# Editing a minibinder against mitochondrial glutaredoxin-2

A tyrosine on a loop of mitochondrial glutaredoxin-2 was the landmark of this binding site. Three side chains of the starting design, a 94-residue minibinder, gathered around it.

Target: MADQVKQMVQDKIKANKVMVFSKSYCPYCKKAKNVLAKYSIDKSSFEVMELDLMADQAEANLIQEVMKGLTGASSVPRVFVNGKFIGGGDDTEKLDKSGELKKLLVGAGAIHEEL

Starting binder: GEVELHVFAAQGGDMYEFPKDFTADFLEALRRRGFTEEQLENNLEQLQELLEEAAREFPDRIREFYRENGLTNPTLVVVVRRNGRIYEFEIDFQ

Predicted complex (target, then binder):
Amino acid sequence: MADQVKQMVQDKIKANKVMVFSKSYCPYCKKAKNVLAKYSIDKSSFEVMELDLMADQAEANLIQEVMKGLTGASSVPRVFVNGKFIGGGDDTEKLDKSGELKKLLVGAGAIHEEL
Amino acid sequence: GEVELHVFAAQGGDMYEFPKDFTADFLEALRRRGFTEEQLENNLEQLQELLEEAAREFPDRIREFYRENGLTNPTLVVVVRRNGRIYEFEIDFQ
């Protein structure tokens, strides 16, 4: 079970140009999602997993343990772009304000540059 | 019941949720101090004070949670959900 959960998490991170692990009632998660929503990311490559809304809460807890191993913390949000952990909510906001988030999203093919 | 309560330590744009047994004890302390759901609609300032007073009943458990998660200067955050609405409170319990 734990190995299957780790594999599923890694598969989701790899399969989505943007992947967010979140809790629906978490204010910092909402802030991160609002930042990302500004970019018109293609929905087919952008997934948000709301851990609190999963039917299997034991699995949700294992996902958080996997996040601790992959990112150094079991906290939310955990944001990945192009398979790479970019940070939590503050990191995502800082990258947005600096213009670096746009570059990461273009580089991942999650959005397109316009001239 | 009708009120769903969540307690977090917030640091660096990350939120670490406290265990359910802590949250249950915190809510019980809050209700002993006169918390009612009506305060969400009518008296957020009084509710803020009640939250801070309730948090002061648990200083060792809060600090232990901070230590367990490596948190050096977190903010205590209480989130209340009722009737689809979410209310956020930053708590000063020091």

That tyrosine was the target's Y25, met by binder residues H6, F8 and E17. The binder's second strand, including positions 14 to 17, ran alongside the target's S75 and V76. Each step edited the current lead, meaning the best binder so far, and was judged against it. All structures and binding effects here were inferred by computation, not observed in experiments.

## Step 1: Position 15

Changing M to F at position 15 gave a far poorer predicted binder. The methionine had rested against the target's C26, P27 and Y28 while its backbone hydrogen-bonded to that of V76. With phenylalanine, no reliable binding arrangement emerged, perhaps because a rigid ring fitted this spot badly.

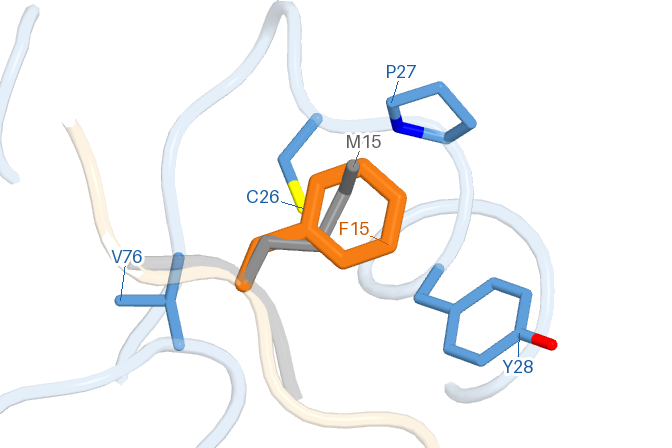
M to F at position 15, with the old side chain gray, the new one orange and target residues C26, P27, Y28 and V76 blue. Dashes in these pictures mark polar contacts in a single prediction; the text follows the consensus of the predictions, so the two can differ.

## Step 2: Position 50

Swapping L to I at position 50 left predicted binding about the same, and the edit was not kept. Neither side chain at this third-helix position made lasting contact with the target.

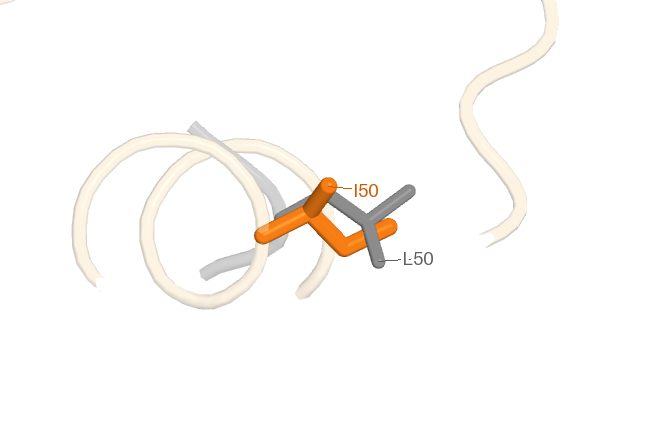
L to I at position 50, with no target residue near enough to draw.

## Step 3: Positions 14, 16 and 17

Together, D to N at position 14, Y to L at position 16 and E to L at position 17 underperformed badly in silico. D14 and E17 had formed salt bridges with the target's R78 and K23, while Y16 lay against its A73 and S75. The variant could not be placed with confidence. Losing both charges was a plausible cause, though no edit could be singled out.

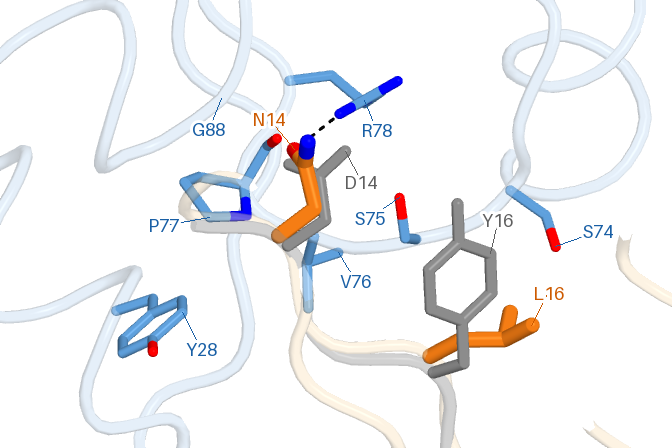
D to N at position 14 and Y to L at position 16, near target S75, V76 and R78.

## Step 4: Positions 10, 12 and 15

Combining A to S at position 10, G to D at position 12 and M to Y at position 15 produced a much poorer predicted binder. A10 and M15 had both touched the target's Y28, while G12, in a loop, grazed its D90. No convincing complex remained to show which edit mattered.

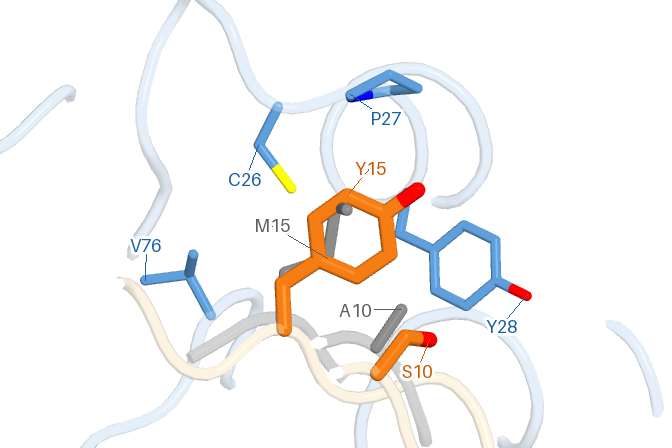
M to Y at position 15 and A to S at position 10, near target C26, P27 and Y28.

## Step 5: Position 79

The edit V to M at position 79 underperformed by a wide margin in silico. Valine, on the third strand, had leaned on the target's P27. Methionine left the binder's placement uncertain, possibly because the longer chain was hard to accommodate.

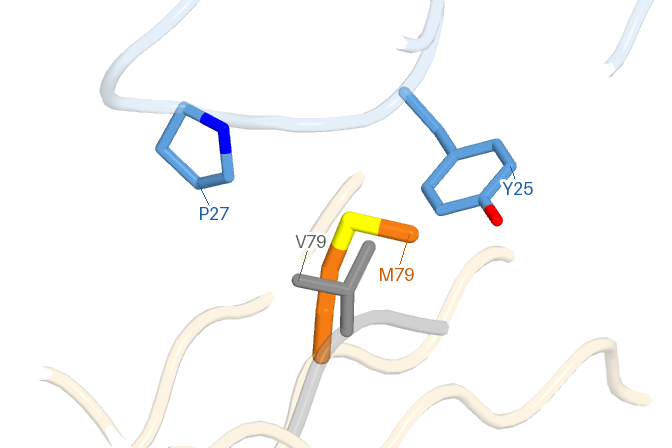
V to M at position 79, beside target Y25 and P27.

## Step 6: Position 13

With G to R at position 13, the design was a poorer predicted binder. Arginine reached the target's D90 and formed a salt bridge with D91, but also approached its positively charged K94. The glycine's backbone hydrogen bond to target G89 disappeared, as did contacts from binder A10 and R81 to target Y28 and S24. The new salt bridge apparently could not cover those costs.

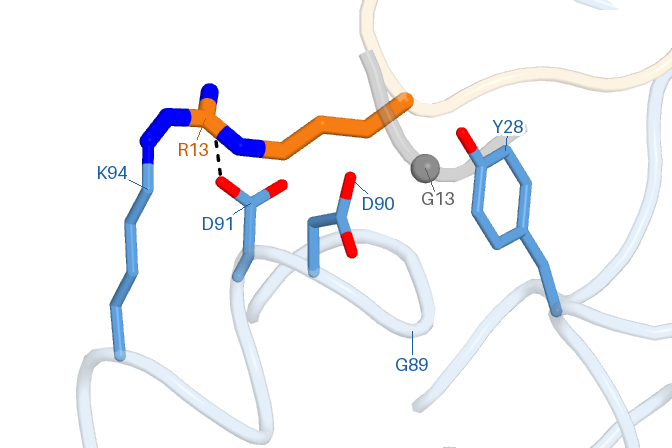
G to R at position 13, near target G89, D90, D91 and K94.

## Step 7: Position 14

Changing D to Q at position 14 underperformed in silico. Glutamine hydrogen-bonded to the target's S75 and R78 but, being neutral, could not preserve the salt bridge. Binder R81 also lost its hydrogen bond to target S24, and either loss may have contributed.

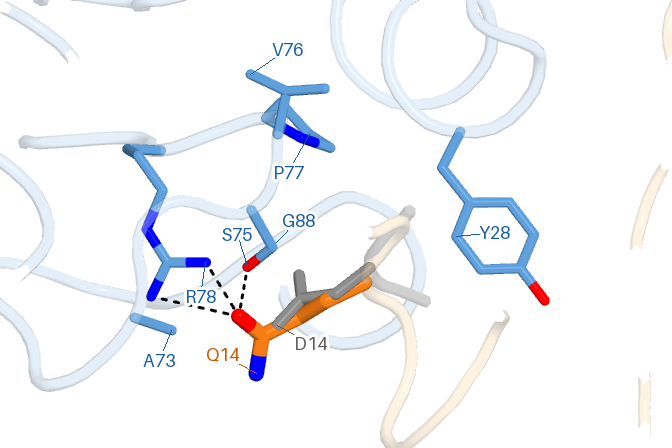
D to Q at position 14, near target S75 and R78.

## Step 8: Position 15

A poorer predicted binder came from M to W at position 15. Tryptophan retained methionine's contacts, but binder A10 no longer rested on the target's Y28. The large ring may have fitted at its neighbor's expense.

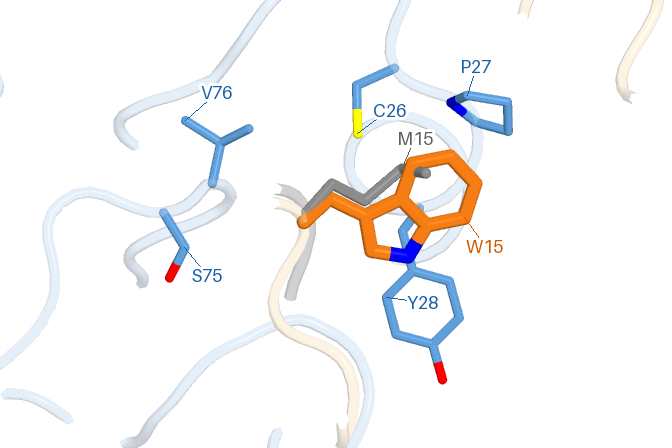
M to W at position 15, beside target C26, P27, Y28 and V76.

## Step 9: Position 15

On its own, M to Y at position 15 underperformed severely in silico. Methionine's fit against the target's C26, P27 and Y28 gave way to an unreliable model of the complex. All three aromatic replacements had now fallen short, suggesting that rings suited this spot poorly. The starting design remained the current lead.

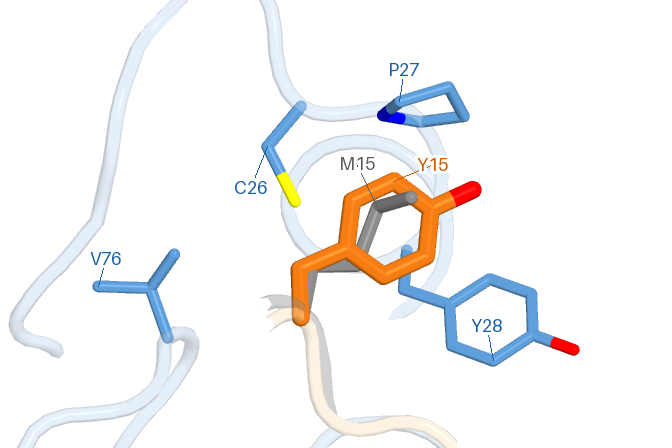
M to Y at position 15, beside target C26, P27, Y28 and V76.

## Step 10: Positions 8, 14 and 38

The trio of F to V at position 8, D to T at position 14 and E to A at position 38 outperformed the start in silico and became the current lead. Valine only brushed the target's Y25, where phenylalanine had packed. Threonine kept the hydrogen bond to target S75 and traded the R78 salt bridge for contact with V76 and P77. Position 38, in the second helix, had no steady target contact either way.

Neighbors shifted too: binder M15 and V79 left the target's P27 and touched Y25, while E17 stopped packing against that ring. The gain could not be assigned to one edit.

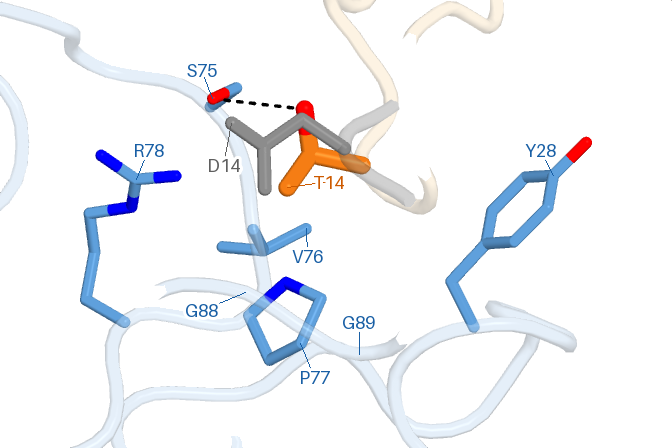
D to T at position 14, near target S75, V76, P77 and R78.

## Step 11: Position 14

Going from T to G at position 14 made a poorer predicted binder. Glycine lost the hydrogen bond to the target's S75 and only skimmed V76 and P77, suggesting that a side chain did useful work here.

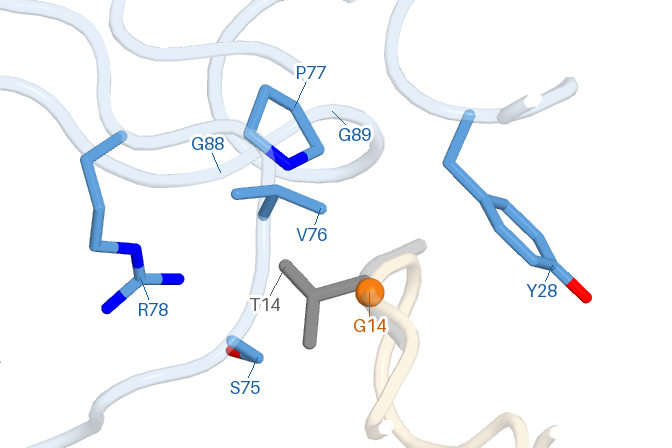
T to G at position 14, near target S75, V76 and P77.

## Step 12: Position 81

The charge reversal R to E at position 81 underperformed heavily in silico. Arginine, on the third strand, had a hydrogen bond to the target's S24 and a salt bridge with its D52. Glutamate made neither and scarcely reached Y25. A negative side chain was probably a poor match for that acidic neighbor.

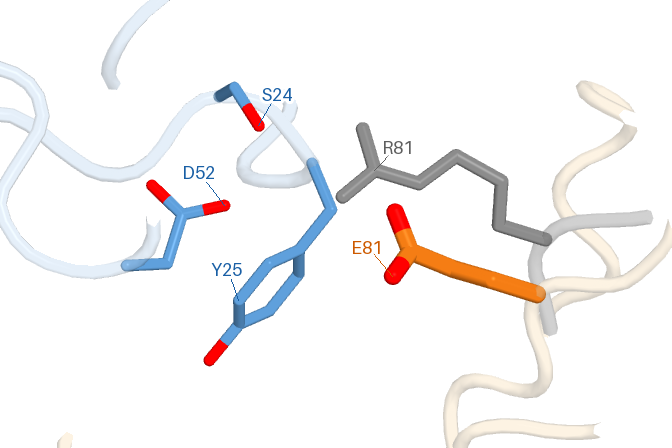
R to E at position 81, near target S24, Y25 and D52.

## Step 13: Positions 4, 17 and 79

A variant with E to D at position 4, E to N at position 17 and V to E at position 79 was a far poorer predicted binder. E4 had sat near the target's like-charged D52, E17 had bonded to its K23 and Y25, and V79 had lain against Y25. No trustworthy pose emerged. Removing a salt bridge and putting charge into a nonpolar contact were both possible causes.

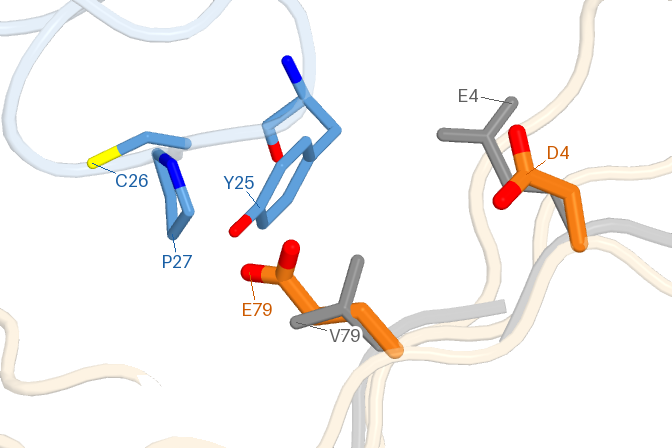
V to E at position 79 and E to D at position 4, laid onto the earlier design's pose, with target Y25, C26 and P27.

## Step 14: Positions 6, 15 and 79

Made together, H to R at position 6, M to A at position 15 and V to Y at position 79 greatly underperformed in silico. R6 and Y79 still touched the target's Y25, and Y79 added P27. A15 kept the backbone bond to target V76 but none of methionine's packing. Binder T14 and E88 also lost contact with target P77 and P27, respectively. The three edits' effects could not be separated here.

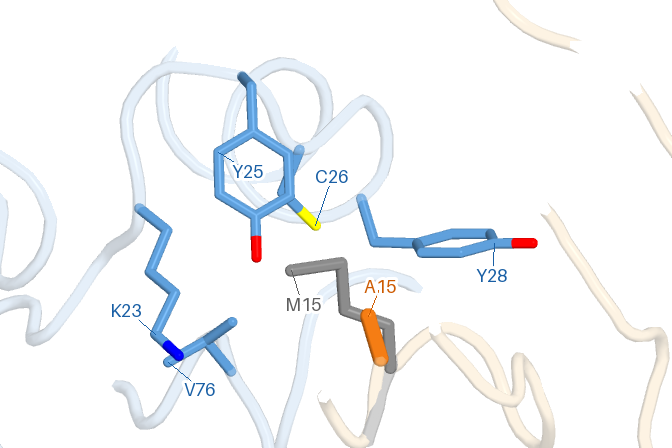
M to A at position 15, near target K23, Y25, C26, Y28 and V76.

## Step 15: Position 49

After E to D at position 49, the design performed about level with the current lead in silico and did not replace it. Neither residue, on the third helix, steadily engaged the target.

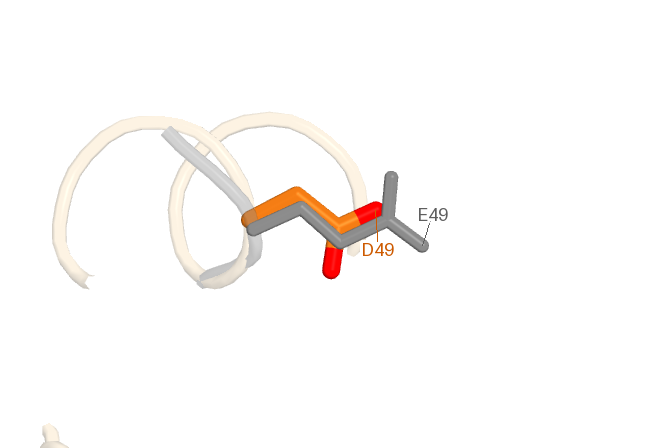
E to D at position 49, with no target residue near enough to draw.

## Step 16: Position 15

By itself, M to A at position 15 yielded a better predicted binder, which became the current lead. Alanine gave up packing against the target's K23, Y25, C26 and V76, but kept Y28 and the backbone bond to V76. Meanwhile, binder V8 and E17 settled against Y25, so the smaller residue may have let its neighbors seat better. The loss in step 14 therefore probably came from the other edits or the combination.

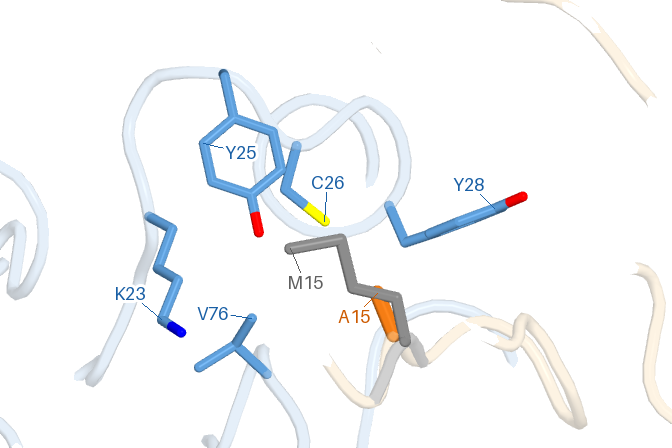
M to A at position 15, beside target Y25, C26, Y28 and V76.

## Step 17: Position 14

Reverting T to D at position 14 outperformed the current lead in silico and was kept. Aspartate gave up packing against the target's V76 and P77, but held the S75 hydrogen bond, restored the R78 salt bridge and bonded to the backbone of G89. Binder G12 also gained a backbone hydrogen bond with target D90. This polar network likely explained the gain, and hinted that threonine had not driven the improvement in step 10.

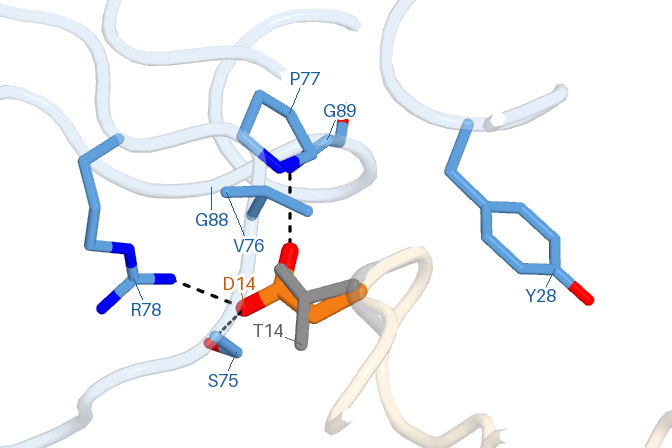
T to D at position 14, near target S75, R78 and G89.

## What this target wants from a binder

The best design came from step 17 and was a far better predicted binder than the start, with a confidently modelled interface. It carried F to V at position 8, M to A at position 15 and E to A at position 38.

Final binder: GEVELHVVAAQGGDAYEFPKDFTADFLEALRRRGFTEAQLENNLEQLQELLEEAAREFPDRIREFYRENGLTNPTLVVVVRRNGRIYEFEIDFQ

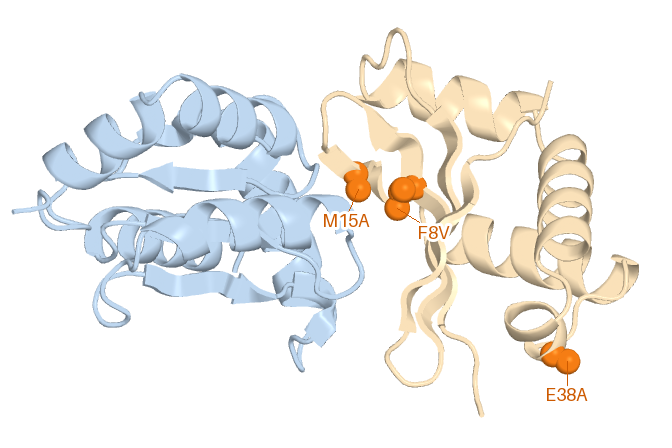
The final complex, with the target pale blue, the binder pale orange and side chains that differ from the start as orange spheres.

The predictions favored an interface built on the binder's second strand. Position 14 did best with aspartate, engaging the target's S75, R78 and G89. Position 15 did best with a small alanine, touching target Y28 while its backbone paired with V76. Binder Y16 covered target A73 and S75, and acidic E17 paired with K23, though neither was edited alone.

Around the target's Y25, the favored design placed H6, V8, E17, V79, R81 and I86, with A10 on target Y28 and E88 on P27 nearby. Single edits supported compact valine at position 79, positive arginine at 81 facing target D52, and glycine at 13 in the loop.

The predictions argued against aromatic rings at position 15, glycine or glutamine at 14, arginine at 13, methionine at 79 and a negative charge at 81. Conservative edits at helix positions 49 and 50 made little difference.